The starting design is an antibody Fv that sits across helices and a neighbouring loop of its target, a bacterial group II intron maturase-specific domain-containing protein. All structures and binding effects described here are computed predictions, not measurements.

Target sequence: MSVDNLLSLTCNAGKLFVSFAPAVSGKAAKAMRQQMRRWQLHHRNDLALTDVVKRFRPVLLGWVRYYGRFRPSALREALPTLDHFLVRWAQRKYKRLRTHKMRAWACLRGLRTRQPTLFPHWELEATVGR

Starting design: VH: DVQLQESGPSLVKPSQTLSLTCSVTGDSSSFPRSSWIRKFPGNRLEYMGYVLSGEYEYYNPSLKSRISITRDTSKNQYYLDLNSVTTEDTATYYCANTIRGYWGQGTLVTVSA VL: DIVLTQSPATLSVTPGNSVSLSCRASQSVENYLHWYQQKSHESPRLLIKYAGKRLSGIPSRFSGSGSGTDFTLSINSVETEDFGMYFCQQVYNLDRTFGGGTKLEIK

Folding the sequences together gives this model.
Amino acid sequence: MSVDNLLSLTCNAGKLFVSFAPAVSGKAAKAMRQQMRRWQLHHRNDLALTDVVKRFRPVLLGWVRYYGRFRPSALREALPTLDHFLVRWAQRKYKRLRTHKMRAWACLRGLRTRQPTLFPHWELEATVGR
Amino acid sequence: DVQLQESGPSLVKPSQTLSLTCSVTGDSSSFPRSSWIRKFPGNRLEYMGYVLSGEYEYYNPSLKSRISITRDTSKNQYYLDLNSVTTEDTATYYCANTIRGYWGQGTLVTVSA
Amino acid sequence: DIVLTQSPATLSVTPGNSVSLSCRASQSVENYLHWYQQKSHESPRLLIKYAGKRLSGIPSRFSGSGSGTDFTLSINSVETEDFGMYFCQQVYNLDRTFGGGTKLEIK
């Protein structure tokens, strides 16, 4: 009750819901990022890209199902972090990328353009803004 | 280039299942997504749902118990099934690839006894 | 549920004049709002992505503005080919809801 009253002080319309939604989404986004960090993808240069997709796609789809309708901002805050982990994974896997972070990003963007269905956050218009 | 084409019956009786096919042709570098949208008489648009790569589907809650969207990757086709139709389901049905902004021509389906 | 309310429902205009079409969302959709045009017997055509990003091939007389809950599509110097239906769509959540549309017709 009192927390809701404090949130309503910012606006009588729309903004109460925006203030509440960002606070809930921030905790959810942090939890998703923490779980992705625990995957330690940068230590998995033993995996091919297809293995990375197969291993983690089900978790990502689960998050889309759970958050996508009512807390889409949590997905938008969390899922772009996966691209950062993928870049680091690629830099550890391919020596020609190791000291070339911008080249690694270019490779990832090219891959996303060519195969947008590999990862859910590349497929979803609502979560792909990058 | 990606091209989308709807096909199926133009007339369906109440209580039957409306079944439509979206055929996707063209640039093989883009996996098709099948979003289904319908336009009612009176120009109201409704986003019905979609499937991601055939493994995840979203359905509009107003249709959830009646709608199914599926995919046949070998045929490059997506399917809409809408069960237990009524005259209120009369509409022009479109399939679309929302990543690339491609729409089919639309197909009018009339639900009438 | 996110509801998009478009106004006016019908807008009569003489070619050469400018118009603004309104779309209001029942909650913030940030900038995740698209604008479509649909002419008679045609499929919808995407004009504006993300509130203000005009697609290539769309005439510069079309522009979009707004964020949060209030959005505007502006057409400077309406041409005869511009008459038809205009729809906003939120892509903020998975529902991807459309507004009710504004009919732009010749006065």

Numbering runs sequentially along each chain, and binder residues are marked heavy or light. CDR-H2 lies against target L61, V64, R65, E123 and L124, with heavy E55 forming a salt bridge to target R57. CDR-L3 follows target G68, R69, P72 and R76. Each candidate is made from the best design so far, called the template, and compared with it.

## Candidate 1: light L94F

Q: Light L94 rests on target V64 and G68, sharing a backbone hydrogen bond with the latter. Would L94F help or hurt the interaction?

A: Hurt, the prediction says, so the template stays. Phenylalanine keeps those contacts and also reaches target L124. The contacts do not explain the loss.

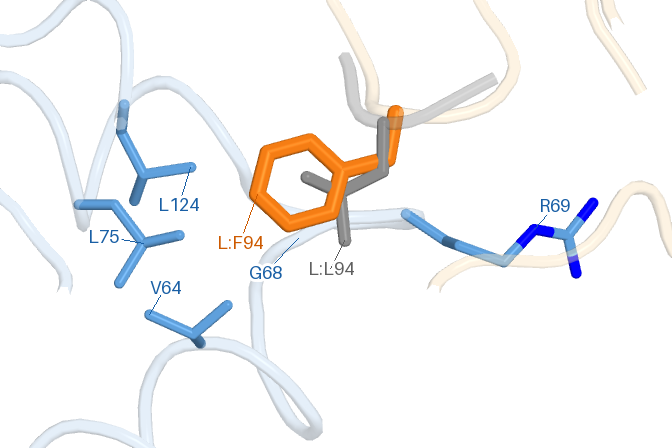
Light L94F near target V64, G68 and L124, with the old side chain gray, the new one orange and target residues blue. Here and below, any dashes link polar atoms that lie close in one sampled model; only those that persist from model to model count as bonds in the text.

## Candidate 2: light V91L

Q: Light V91 hydrogen-bonds to target R76 through its backbone. What verdict would you give V91L?

A: Favourable; predicted binding goes up, and this becomes the template. Leucine meets target A126, and its backbone bonds to target T127. Elsewhere, heavy S53 bonds to target E123, while heavy I99 and R100 engage target E125. The gain may reflect a better fit along this stretch.

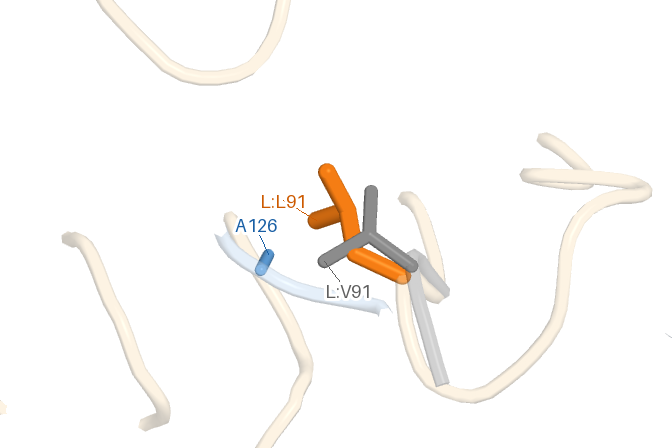
Light V91L beside target A126.

## Candidate 3: heavy I99F and R100V, light N93F

Q: Heavy I99 touches target E125 and A126, and heavy R100 pairs with that glutamate. Light N93 lies against target R69 and P72, bonding to the arginine's backbone. True or false: I99F, R100V and N93F together would boost affinity?

A: False; predicted affinity falls sharply, and the template stays. The binder can no longer be placed reliably. Losing a salt bridge and a hydrogen bond is a plausible cause, but no single mutation can be blamed.

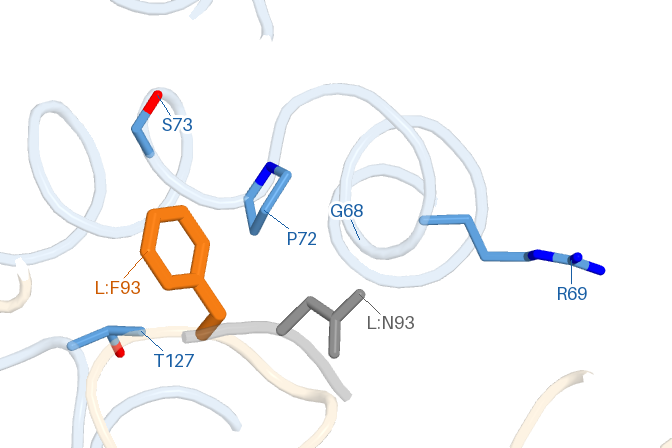
Light N93F near target G68, R69, P72 and S73.

## Candidate 4: light D95N

Q: Light D95 lies against target R69 in a salt bridge. Would D95N help or hurt?

A: It is predicted to hurt, and is not kept. Asparagine only grazes the arginine, though light L91 gains a backbone bond to target R76. Since aspartate and asparagine have similar shapes, the missing negative charge probably matters.

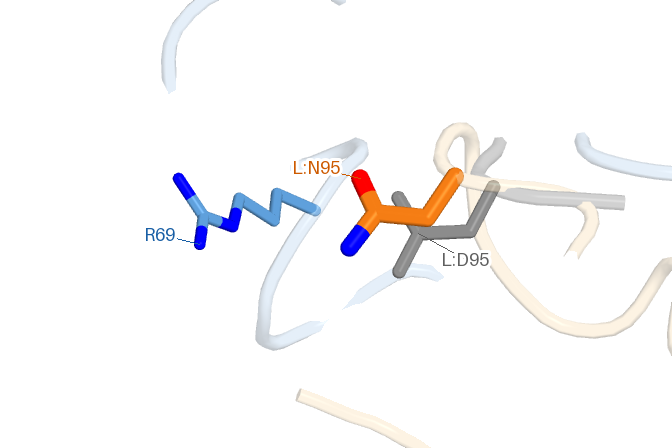
Light D95N beside target R69.

## Candidate 5: light Y92S

Q: Light Y92 leans on target P72 and R76, and its backbone bonds to the latter. What verdict would you give Y92S?

A: Favourable; modelled binding rises, and the mutation joins the template. Serine keeps the backbone bond and adds a side-chain bond to target R76. Heavy R33 also gains contact with target P116, and light L94 with target V64. A compact hydroxyl may suit this arginine better than a bulky ring.

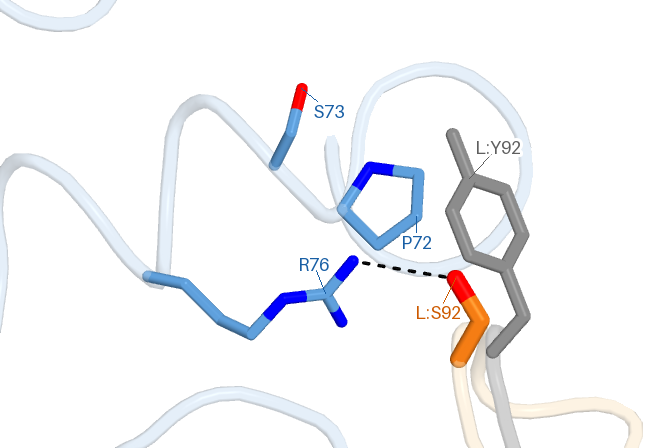
Light Y92S near target P72, S73 and R76.

## Candidate 6: heavy L52F, light N93F and R96L

Q: Heavy L52 touches target E123 and L124, light N93 holds target R69 and P72, and light R96 bonds to target T127 and the backbone of target L124. True or false: L52F, N93F and R96L together would boost affinity?

A: False; computed affinity drops steeply, and none is kept. No dependable bound arrangement emerges. Lost hydrogen bonds or added bulk could be responsible. Light N93F also appears in candidate 3, which raises suspicion without isolating it.

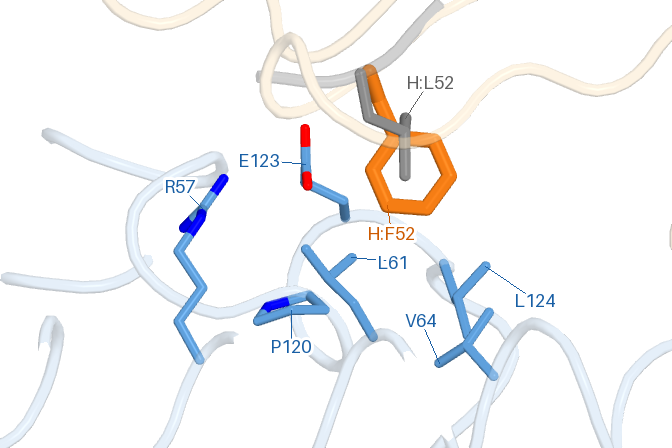
Heavy L52F among target R57, L61, P120, E123 and L124.

## Candidate 7: heavy R33V and Y56S, light L91T

Q: Heavy R33 contacts target P116 and E123 and forms a salt bridge with target E125. Heavy Y56 covers target L61, V64 and R65, and the backbone of light L91 bonds to target T127. Would R33V, Y56S and L91T together help or hurt?

A: Help, by prediction, and all three enter the template. The binder shifts. Heavy V33 has no lasting target contact, heavy S56 touches target L61, and light T91 meets target T127 while its backbone bonds to target R76. Heavy S53 settles against target R57 and L61 and bonds to the backbone of target T117, while heavy Y50 and L52 leave target L124. The smaller side chains may jointly allow a better seating.

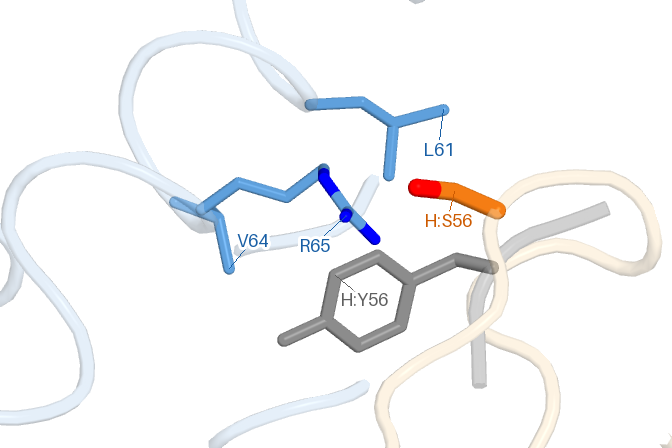
Heavy Y56S beside target L61, V64 and R65.

## Candidate 8: light Y50D

Q: Light Y50 bonds to the backbone of target E125 and rests on target V128. What verdict would you give Y50D?

A: Neutral; predicted binding is about flat, so the template keeps tyrosine. Aspartate finds no steady partner, and contacts with target R76 rearrange: light Y32 and T91 lose hydrogen bonds, while light S92 gains one and light E30 forms a salt bridge. Gains and losses may cancel.

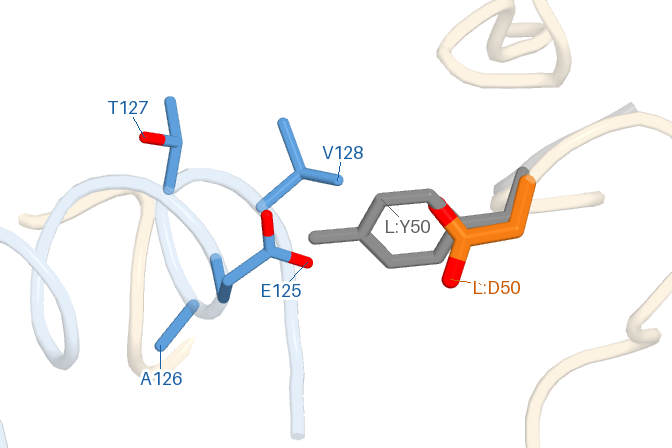
Light Y50D near target E125, A126, T127 and V128.

## Candidate 9: light R96P

Q: Light R96 now lies against target T127. True or false: R96P would boost affinity?

A: False; expected affinity falls a long way, and the template stays. Proline only brushes target V128. The binder moves, bringing heavy Y50 and L52 onto target L124 and taking heavy S53 off target R57, L61 and T117. Proline's short reach and rigid backbone may both disturb the fit.

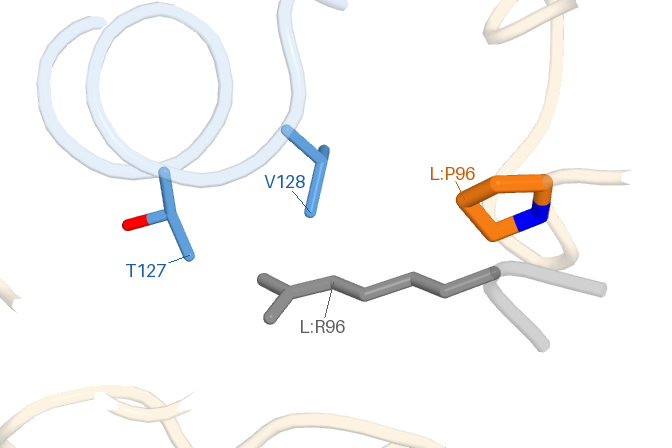
Light R96P beside target T127 and V128.

## Candidate 10: heavy I99L

Q: Heavy I99 nestles against target E123, A126 and T127. Would I99L help or hurt?

A: Hurt, in the prediction, so isoleucine stays. Leucine retains only target A126, and the binder shifts, costing heavy S53 its packing and its bond to target T117. The side chains are equal in size, so the branching position probably matters.

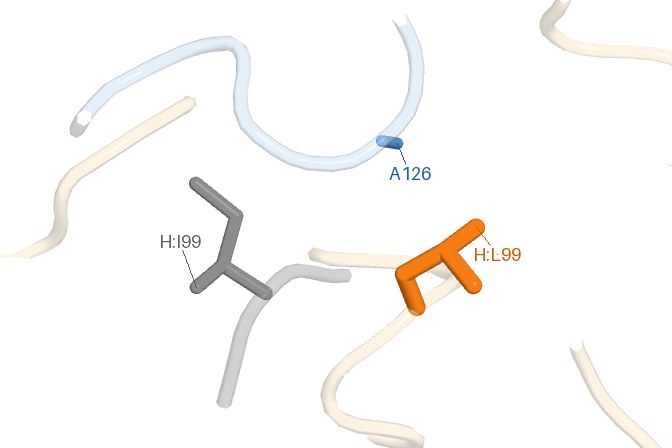
Heavy I99L beside target A126, with the old binder laid onto the new pose.

## Candidate 11: light Y32V

Q: Light Y32 both touches and hydrogen-bonds to target R76 and E125. What verdict would you give Y32V?

A: Unfavourable; modelled binding goes down, and the template is unchanged. Valine scarcely reaches target R76, and light T91 loses its bond there, although light E30 gains a salt bridge. Tyrosine's length and hydroxyl seem suited to linking the two charged target residues.

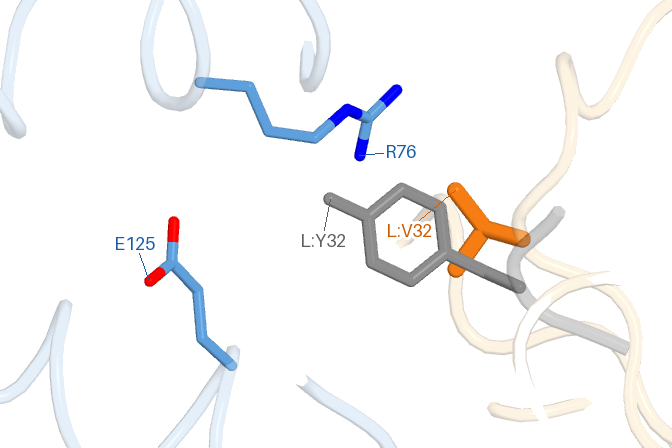
Light Y32V near target R76 and E125.

## Candidate 12: light T91L

Q: Light T91 touches target T127, and its backbone bonds to target R76. True or false: T91L would boost affinity?

A: False; predicted affinity goes down, and threonine stays. Leucine makes only glancing contact with target A126. The binder shifts, and heavy T98 loses its bonds to target T127 and G129. This reversal isolates a preference for threonine in the current template. Leucine's earlier advantage over valine suggests that size alone is no guide, and that polarity or the surrounding pose also counts.

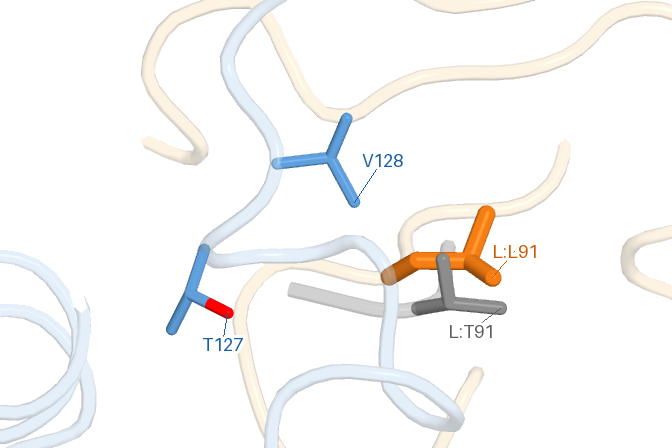
Light T91L near target T127 and V128.

## Candidate 13: light N93L

Q: Light N93 sits against target R69 and P72, bonding to the arginine's backbone. Would N93L help or hurt?

A: It is predicted to hurt greatly, and is not kept. The binder's placement becomes too uncertain to assign contacts. Leucine is close to asparagine in size but lacks its amide, which points to the hydrogen bond as an anchor.

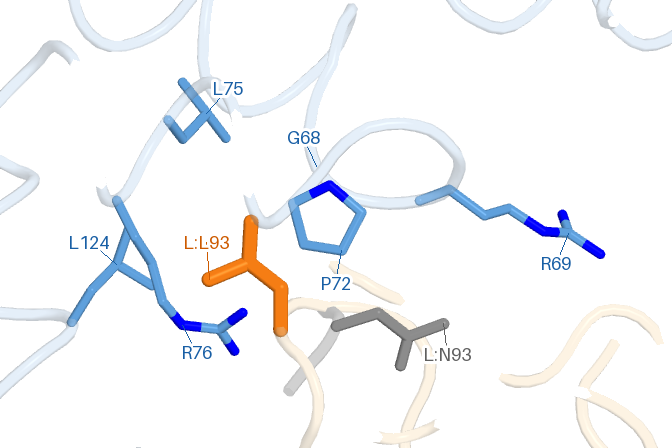
Light N93L among target G68, R69, P72 and R76.

## Candidate 14: light R96L

Q: Light R96 rests on target T127. What verdict would you give R96L?

A: Unfavourable; computed binding goes down, and arginine stays. Leucine meets target V128 instead, and the binder shifts, breaking the salt bridge between heavy E55 and target R57 and the bond between heavy S53 and target T117. Since proline also moves the binder, arginine may help set its overall seating.

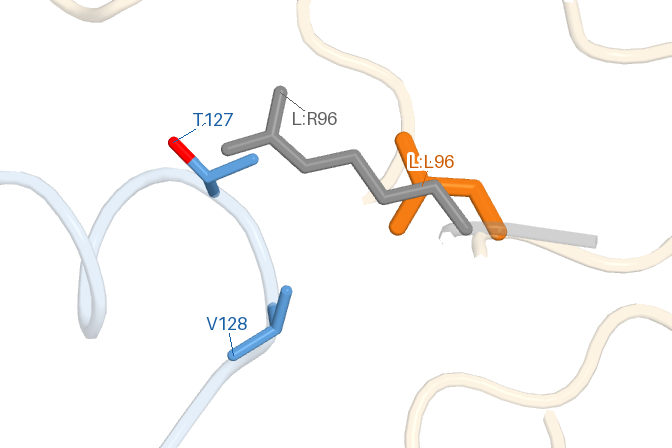
Light R96L beside target T127 and V128.

## What the target wants

Candidate 7 is the best design overall, with a confidently modelled interface and far better predicted binding than the start. It carries heavy R33V and Y56S with light V91T and Y92S.

Final design: VH: DVQLQESGPSLVKPSQTLSLTCSVTGDSSSFPVSSWIRKFPGNRLEYMGYVLSGESEYYNPSLKSRISITRDTSKNQYYLDLNSVTTEDTATYYCANTIRGYWGQGTLVTVSA VL: DIVLTQSPATLSVTPGNSVSLSCRASQSVENYLHWYQQKSHESPRLLIKYAGKRLSGIPSRFSGSGSGTDFTLSINSVETEDFGMYFCQQTSNLDRTFGGGTKLEIK

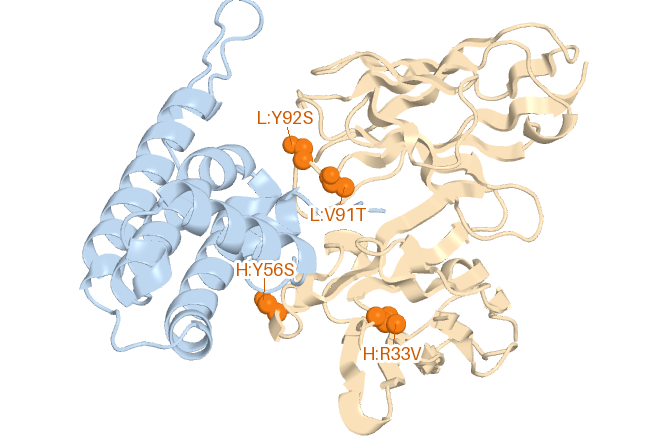
The whole final complex, with the target pale blue, the binder pale orange and side chains that differ from the start as orange spheres.

The predictions favour a largely polar CDR-L3. Facing target R69, that means a hydrogen-bonding amide at light 93 and a negative charge at light 95. Near target R76, it means small hydroxyl-bearing residues at light 91 and 92, supported from CDR-L1 by light Y32. Leucine is preferred to phenylalanine at light 94.

Along target E123 to T127, the predictions favour the branched shape of heavy I99 and the long side chain of light R96, while light 50 tolerates aspartate. Small residues at heavy 33 and 56 are supported only as part of a group. Heavy S53, E55 and T98 also carry the modelled interface, though none is varied here.

The changes to avoid, on these predictions, are hydrophobic replacements for light Y32, N93 or R96, loss of the charge facing target R69, and even conservative swaps that loosen CDR-H3 from the target loop.